The target is a kinase from Enterococcus, possibly just one domain of it.

Target sequence: MEVILLMGLQASGKSTFYKRYFSDSHLRLNLDMLNTRYKEKQLLSTCLEISQSVVIDNTNPTKLDRQRYFQLAGRADVTFIGYYFQSKLAECLKRNQQRTGQAHLPEIALKATAAKLELPDFDEGFSQLYYVTQTADQGFDIKEWENEI

Starting antibody Fv, numbered sequentially along each chain: VH: DVQLQESGPSLVKPSQTLSLTCSVTGDSVSSGTWSWIRKFPGNRLEYMGYVNYKGNIYYNPSLKSRISITRDTSKNQYYLDLNSVTTEDTATYYCANRIGEYWGQGTLVTVSA VL: DIVLTQSPATLSVTPGNSVSLSCRASQSVGPLFHWYQQKSHESPRLLIKYIYSRASGIPSRFSGSGSGTDFTLSINSVETEDFGMYFCQQSSSPNWTFGGGTKLEIK

Here is the predicted structure of the unmutated complex.
Amino acid sequence: MEVILLMGLQASGKSTFYKRYFSDSHLRLNLDMLNTRYKEKQLLSTCLEISQSVVIDNTNPTKLDRQRYFQLAGRADVTFIGYYFQSKLAECLKRNQQRTGQAHLPEIALKATAAKLELPDFDEGFSQLYYVTQTADQGFDIKEWENEI
Amino acid sequence: DVQLQESGPSLVKPSQTLSLTCSVTGDSVSSGTWSWIRKFPGNRLEYMGYVNYKGNIYYNPSLKSRISITRDTSKNQYYLDLNSVTTEDTATYYCANRIGEYWGQGTLVTVSA
Amino acid sequence: DIVLTQSPATLSVTPGNSVSLSCRASQSVGPLFHWYQQKSHESPRLLIKYIYSRASGIPSRFSGSGSGTDFTLSINSVETEDFGMYFCQQSSSPNWTFGGGTKLEIK
Repeated sequence: MEVILLMGLQASGKSTFYKRYFSDSHLRLNLDMLNTRYKEKQLLSTCLEISQSVVIDNTNPTKLDRQRYFQLAGRADVTFIGYYFQSKLAECLKRNQQRTGQAHLPEIALKATAAKLELPDFDEGFSQLYYVTQTADQGFDIKEWENEI
Repeated sequence: DVQLQESGPSLVKPSQTLSLTCSVTGDSVSSGTWSWIRKFPGNRLEYMGYVNYKGNIYYNPSLKSRISITRDTSKNQYYLDLNSVTTEDTATYYCANRIGEYWGQGTLVTVSA
Repeated sequence: DIVLTQSPATLSVTPGNSVSLSCRASQSVGPLFHWYQQKSHESPRLLIKYIYSRASGIPSRFSGSGSGTDFTLSINSVETEDFGMYFCQQSSSPNWTFGGGTKLEIK
């Protein structure tokens, strides 16, 4: 089974990426929907028990924040795959202004998250790691994770 | 431009080790992910394994007891060793980057007594 | 392992017509799915990466589509240079696999 971590600033395209590529095969775990880490942990534990692949659709900004998933799901039969979304603050602020309801965030929250972003590393436990950018027309470009991102 | 070139023997006897070298120019072996792929008679492709820029290695499970992939960043080369070969290992061997944006020209290796 | 089944095994077409090549996965694959072309006496060539994206230098008559388990390579207005073998490949699951190939030949 797979545990996929999406990483990056809010409004960077993570939820659209999930819906386009994973919604038919992976359950989405998203703290904005679940509201508590207790619910997140219980659902992830259940998915691990039944071998249901999941996408962790959160900002996941720091290595410490991501470590919880490797500690809970670190088993020989689990594959960890990371997608880090390009997080240019100005572009994410602009896209956030166009979002409504629960998807809209205060500007200071985006700035606070941007300030603490840490790039992922294979040494965290990822077997595959990718860099994602949005293209014009709401598309995505995917690149292999390399030394100089 | 990135270029890859395979080198090594074209004939190997059964039970011996098949050793191939991939020479890379135009990019660094230490900055990307580099793979070995083979094509059997009858057009079947098999992904053999890769080494990433951190030096982490993945092997095809069907080859795991026999395969070794290594690199020499000072020579900008990476290597395939396949132990205990049989006639079923007769194939064209390619080096490539991980998703095959660049491929070597391929080298036919025949395993025969 | 994820098994990729390509169909048809051979596809005969008159140049100028359009074709679609099918690749079916034994279980759902994500965006790490690619198409390759191999002409006689040549190395494989990346055509489409990540389901939809044409690789550098690939003509716009080539396109990829699909999701989940069903994927399609489309060639609009086939040209004589397009004849050869076509392979799909997945990198989603740890044991990365190729399809068995489709031969595109002149009718």

All structures and binding changes here are computed predictions, not laboratory measurements.

With the first mutation, VH T33N in CDR-H1, the binder is predicted to bind much more avidly. The threonine makes no steady contact, whereas the asparagine packs on target E144 and hydrogen-bonds to it and to the backbone of W145. Its amide probably has the reach to meet polar groups that threonine misses. This becomes the baseline.

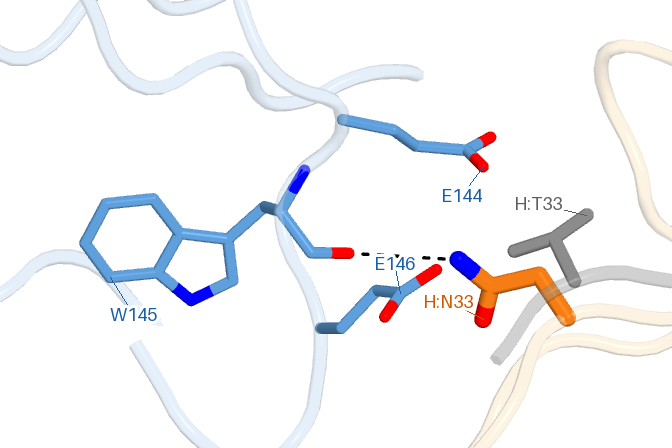
VH T33N beside target E144, W145 and E146, with the old side chain gray, the new one orange and target residues blue. These views use one predicted model apiece and draw its polar contacts as dashes; the text counts only contacts that most of the models share.

VH S31T modifies the same loop, and predicted affinity holds about steady. The serine only grazes target E146 and N147, and the threonine finds no lasting partner, so the added methyl seems to have little to work with. The baseline stands.

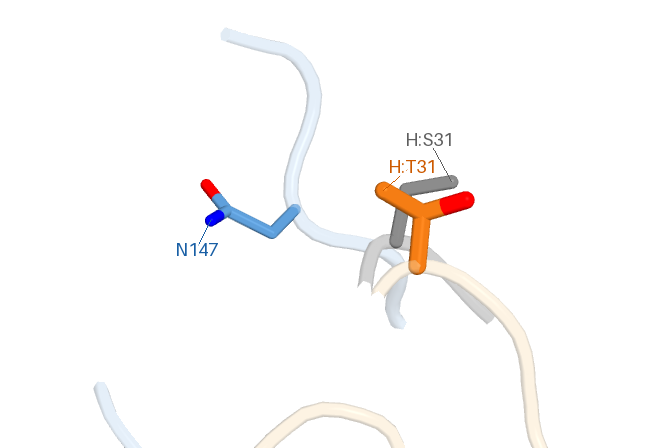
VH S31T near target N147.

For VL L32Y, in CDR-L1, the predicted direction is downward. The tyrosine keeps the leucine's packing on target Y130 and adds a hydrogen bond to Y83, but the pose shifts. Although salt bridges form elsewhere, VH R98 loses its hydrogen bond to target Q128, and VL P31 comes off Y83 and I142. The ring may be too bulky here, and leucine stays.

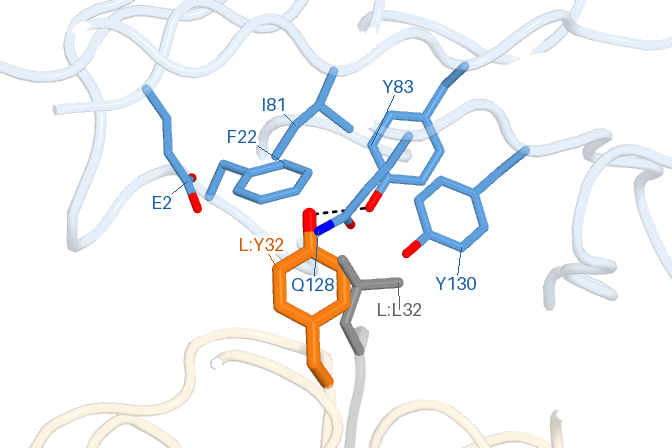
VL L32Y with target F22, Y83, Q128 and Y130.

Examining VH K54Y, in CDR-H2, gives rough parity with the baseline in predicted binding. The lysine forms salt bridges with target D121 and D123 and packs on F122, while the tyrosine packs on F122 and D123. Ring contact may make up for the lost charge pairing. The lysine is kept.

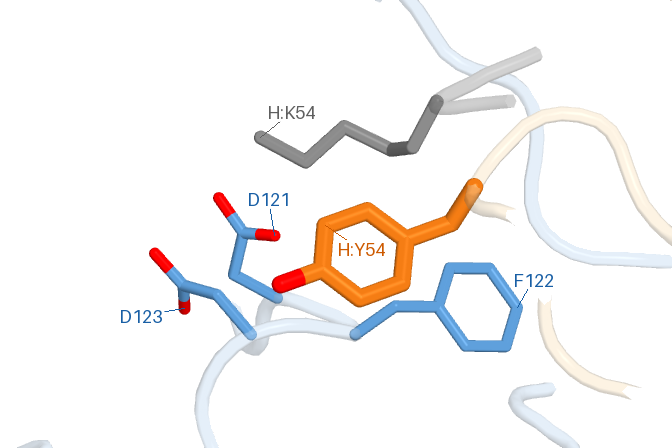
VH K54Y against target D121, F122 and D123.

VH N33Y is expected to impair binding. The tyrosine still packs on target E144 and hydrogen-bonds to the W145 backbone, but the bond to E144 is gone. The pose also shifts, taking VH Y53 off target F122 and breaking the salt bridges of VH K54. The site appears to suit a compact amide better than a large ring, so asparagine remains.

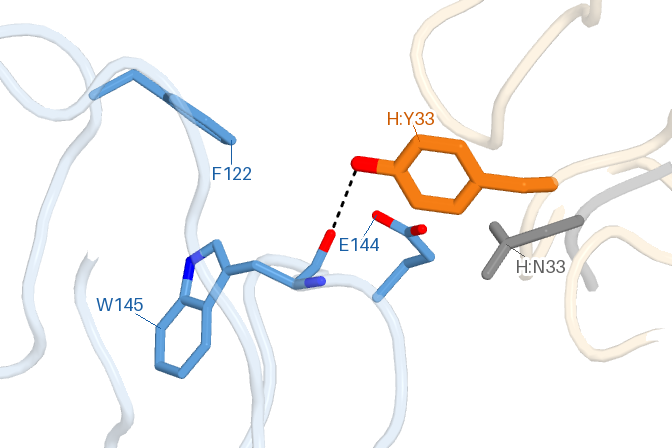
VH N33Y with target F122, E144 and W145, the old binder laid onto the new pose.

Predicted affinity after VL P31F is sharply reduced. This CDR-L1 proline nestles against a hydrophobic cluster of target F17, Y21, F22, Y83 and I142. With phenylalanine, the complex cannot be modelled with confidence, so there are no new contacts to interpret. The larger ring may not fit, or the loop may need proline's rigidity. The mutation is dropped.

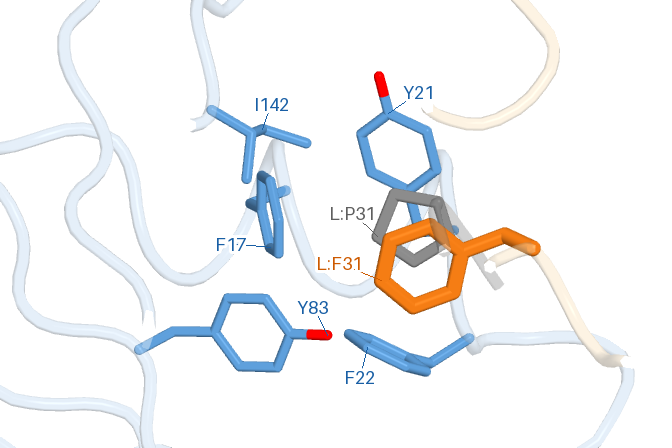
VL P31F with target F17, Y21, F22, Y83 and I142.

With VL Y50K, in CDR-L2, the binder is predicted to bind far less avidly. The tyrosine lies against target Y130 and I142, and the lysine trades that packing for a salt bridge to D141 and a hydrogen bond to the I142 backbone. VL I51 and Y52 also leave target Y21, and VH R98 loses its bond to Q128. Polar contacts seem a poor substitute for the ring, which stays.

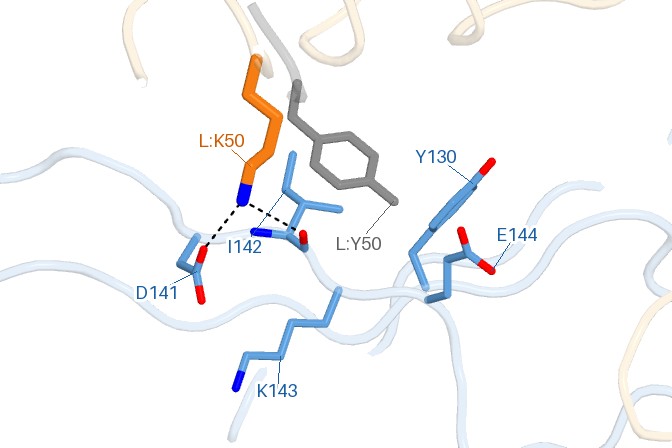
VL Y50K with target Y130, D141 and I142.

The next step combines VL L32T with VL S92I, and predicted affinity rises. The threonine packs on target Y130 as the leucine did. In CDR-L3, the serine barely reaches target E2 and I81, whereas the isoleucine packs on F22. CDR-H2 also gains contacts with target F122, W145 and the F126 backbone. Extra hydrophobic contact is a plausible explanation, but neither mutation is tested alone, so neither can take the credit. Both enter the baseline.

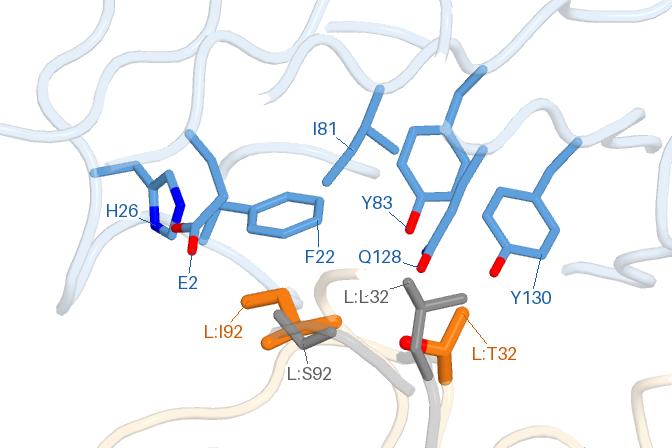
VL L32T and S92I with target E2, F22, I81 and Y130.

For VL S91A, in CDR-L3, the prediction points down. Both residues hydrogen-bond to target Q128 through their own backbone, so the contacts do not explain the loss. Serine is retained.

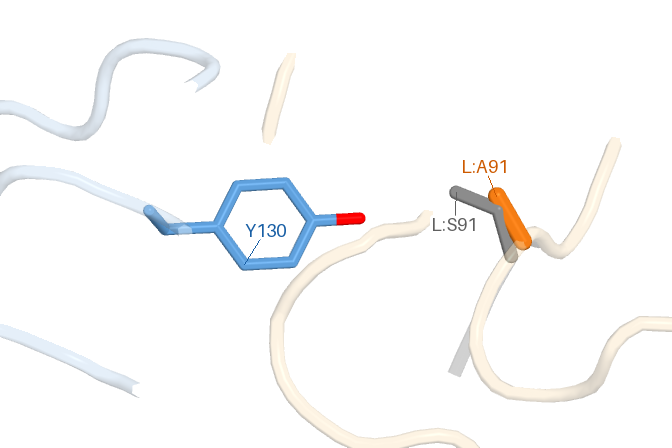
VL S91A near target Y130.

Testing VH I57T together with VL T32H gives a predicted loss against the baseline. At VH 57, in CDR-H2, neither isoleucine nor threonine makes steady contact with the target. The histidine keeps the packing on target Y130 and adds packing and a hydrogen bond to Y83, while VH N33 loses its packing on target E144 and VH R98 its packing on Q128. The echo of VL L32Y suggests that rings fit poorly here, though VH I57T may contribute. Neither is kept.

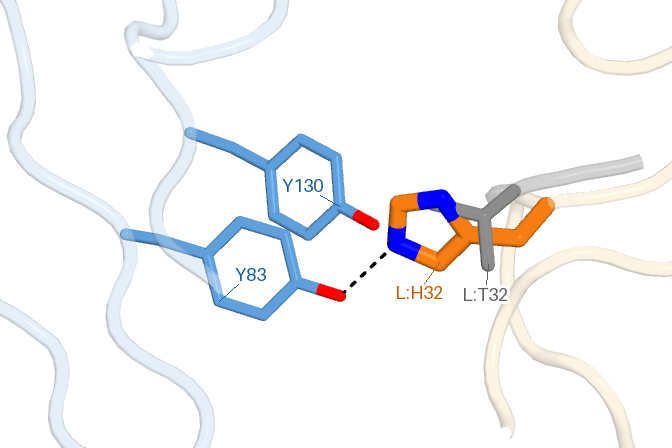
VL T32H with target Y83 and Y130.

VL I92K is expected to weaken binding a great deal. The lysine gives up the isoleucine's contact with target F22 and packs on E2 without forming a salt bridge. Across the interface, VH N33, Y50 and N52 lose contacts too. A long, charged side chain seems ill suited beside this aromatic surface, and isoleucine stays.

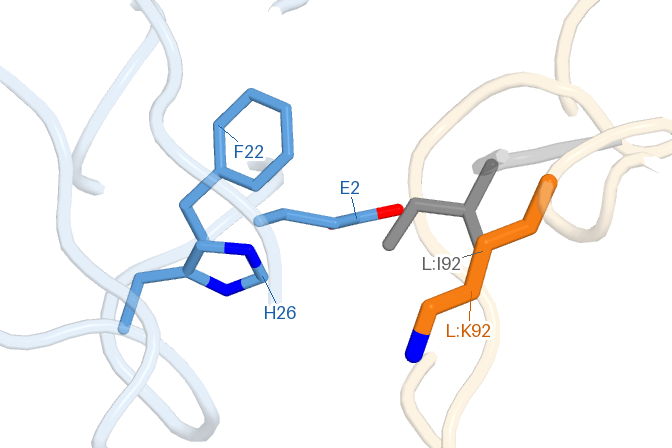
VL I92K with target E2, F22 and H26.

After VH S31A and VL P31T together, predicted affinity is reduced. The alanine, like the serine, only brushes the target near N147. The threonine touches the same hydrophobic cluster as the proline and adds a hydrogen bond to target Y83, but CDR-H2 loses contacts with F122 and the F126 backbone. Losing proline's constraint on the loop could be responsible, though this step cannot separate the mutations. Both are discarded.

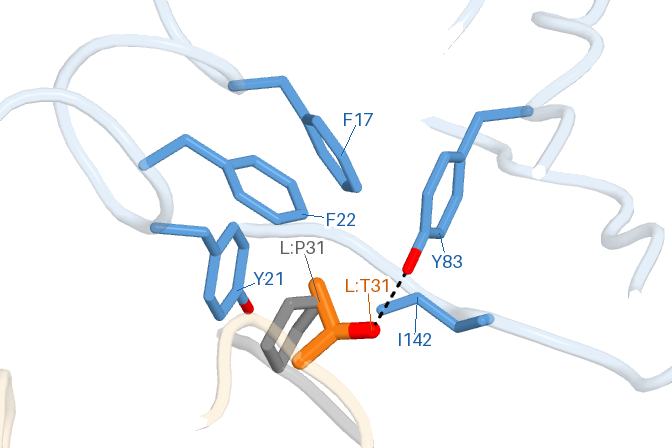
VL P31T with target F17, Y21, F22, Y83 and I142.

With VH G32K, in CDR-H1, the binder is predicted to bind more avidly. The glycine has no steady contact, whereas the lysine packs along target E146 and forms a salt bridge with it. New hydrogen bonds also join the VH S30 backbone to target N147, and VL Y50 to the target E144 backbone. The lysine probably helps by reaching an acidic partner without sacrificing existing packing. It joins the baseline.

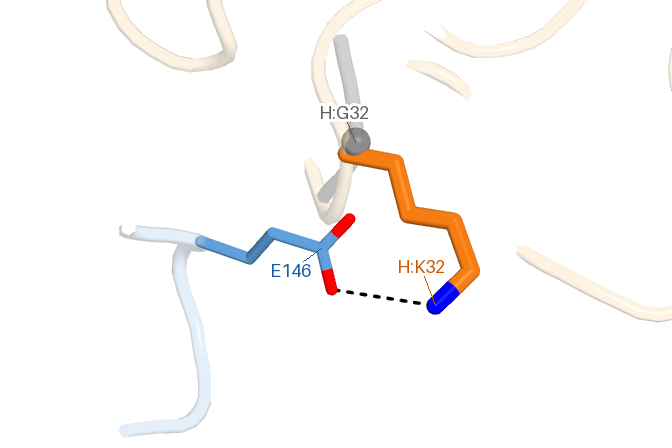
VH G32K beside target E146.

VH Y53R changes CDR-H2, and predicted affinity falls. The tyrosine packs on target F122, W145, E146 and N147 and hydrogen-bonds to W145. Arginine bonds to N147 and the W145 backbone but keeps only the packing on F122 and E146. Nearby, VH S30 and S31 lose their bonds to target N147, and VH K32 its packing on E146. A flat ring seems to serve this stretch better, so tyrosine stays.

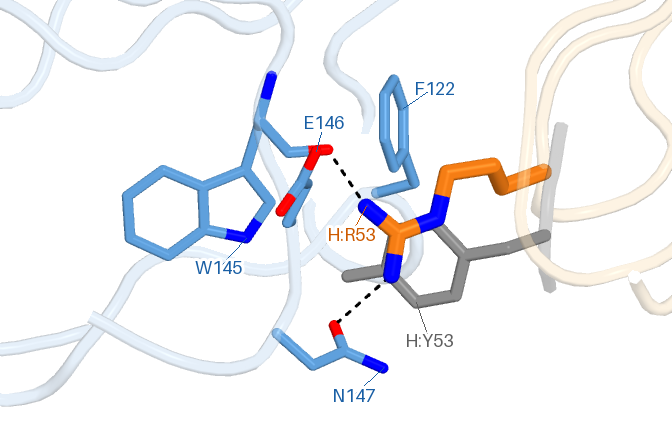
VH Y53R with target F122, W145, E146 and N147.

For VH Y53F, predicted binding moves in neither direction. Phenylalanine preserves all the tyrosine's packing and loses only the hydrogen bond to target W145. Taken with the arginine result, this suggests that the ring matters more than the hydroxyl. The baseline is unchanged.

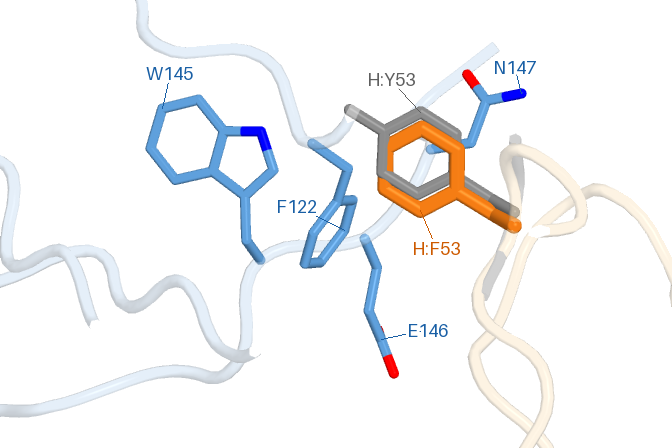
VH Y53F with target F122, W145, E146 and N147.

The best design carries VH G32K and T33N with VL L32T and S92I. It has a confidently modelled interface and is predicted to bind far better than the starting Fv.

Final sequence: VH: DVQLQESGPSLVKPSQTLSLTCSVTGDSVSSKNWSWIRKFPGNRLEYMGYVNYKGNIYYNPSLKSRISITRDTSKNQYYLDLNSVTTEDTATYYCANRIGEYWGQGTLVTVSA VL: DIVLTQSPATLSVTPGNSVSLSCRASQSVGPTFHWYQQKSHESPRLLIKYIYSRASGIPSRFSGSGSGTDFTLSINSVETEDFGMYFCQQSISPNWTFGGGTKLEIK

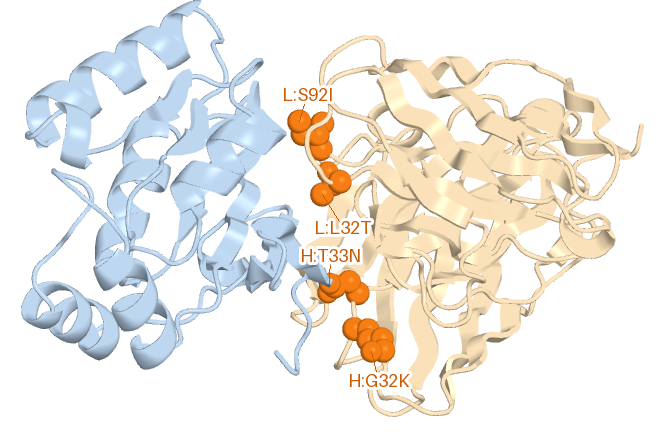
The final complex, with the target pale blue, the binder pale orange and side chains that differ from the start as orange spheres.

Along the target's acidic tail, the predictions favor an asparagine at VH 33 for E144 and the W145 backbone, a lysine at VH 32 for E146, and an aromatic ring at VH 53 against F122 and W145. VH R98, never varied, also engages target E144 and Q128. There is more latitude at VH 31, which accepts serine or threonine, and VH 54, which accepts lysine or tyrosine.

On the target's hydrophobic patch, the predictions favor proline at VL 31 against the cluster around Y21 and F22, and tyrosine at VL 50 against Y130 and I142. They also favor serine at VL 91 and, as a pair, threonine at VL 32 with isoleucine at VL 92. The choices to avoid are aromatic rings at VH 33, VL 31 and VL 32, and positive charges in place of the packing side chains at VH 53, VL 50 and VL 92. In these models, a new hydrogen bond or salt bridge tends to pay only when the surrounding packing survives.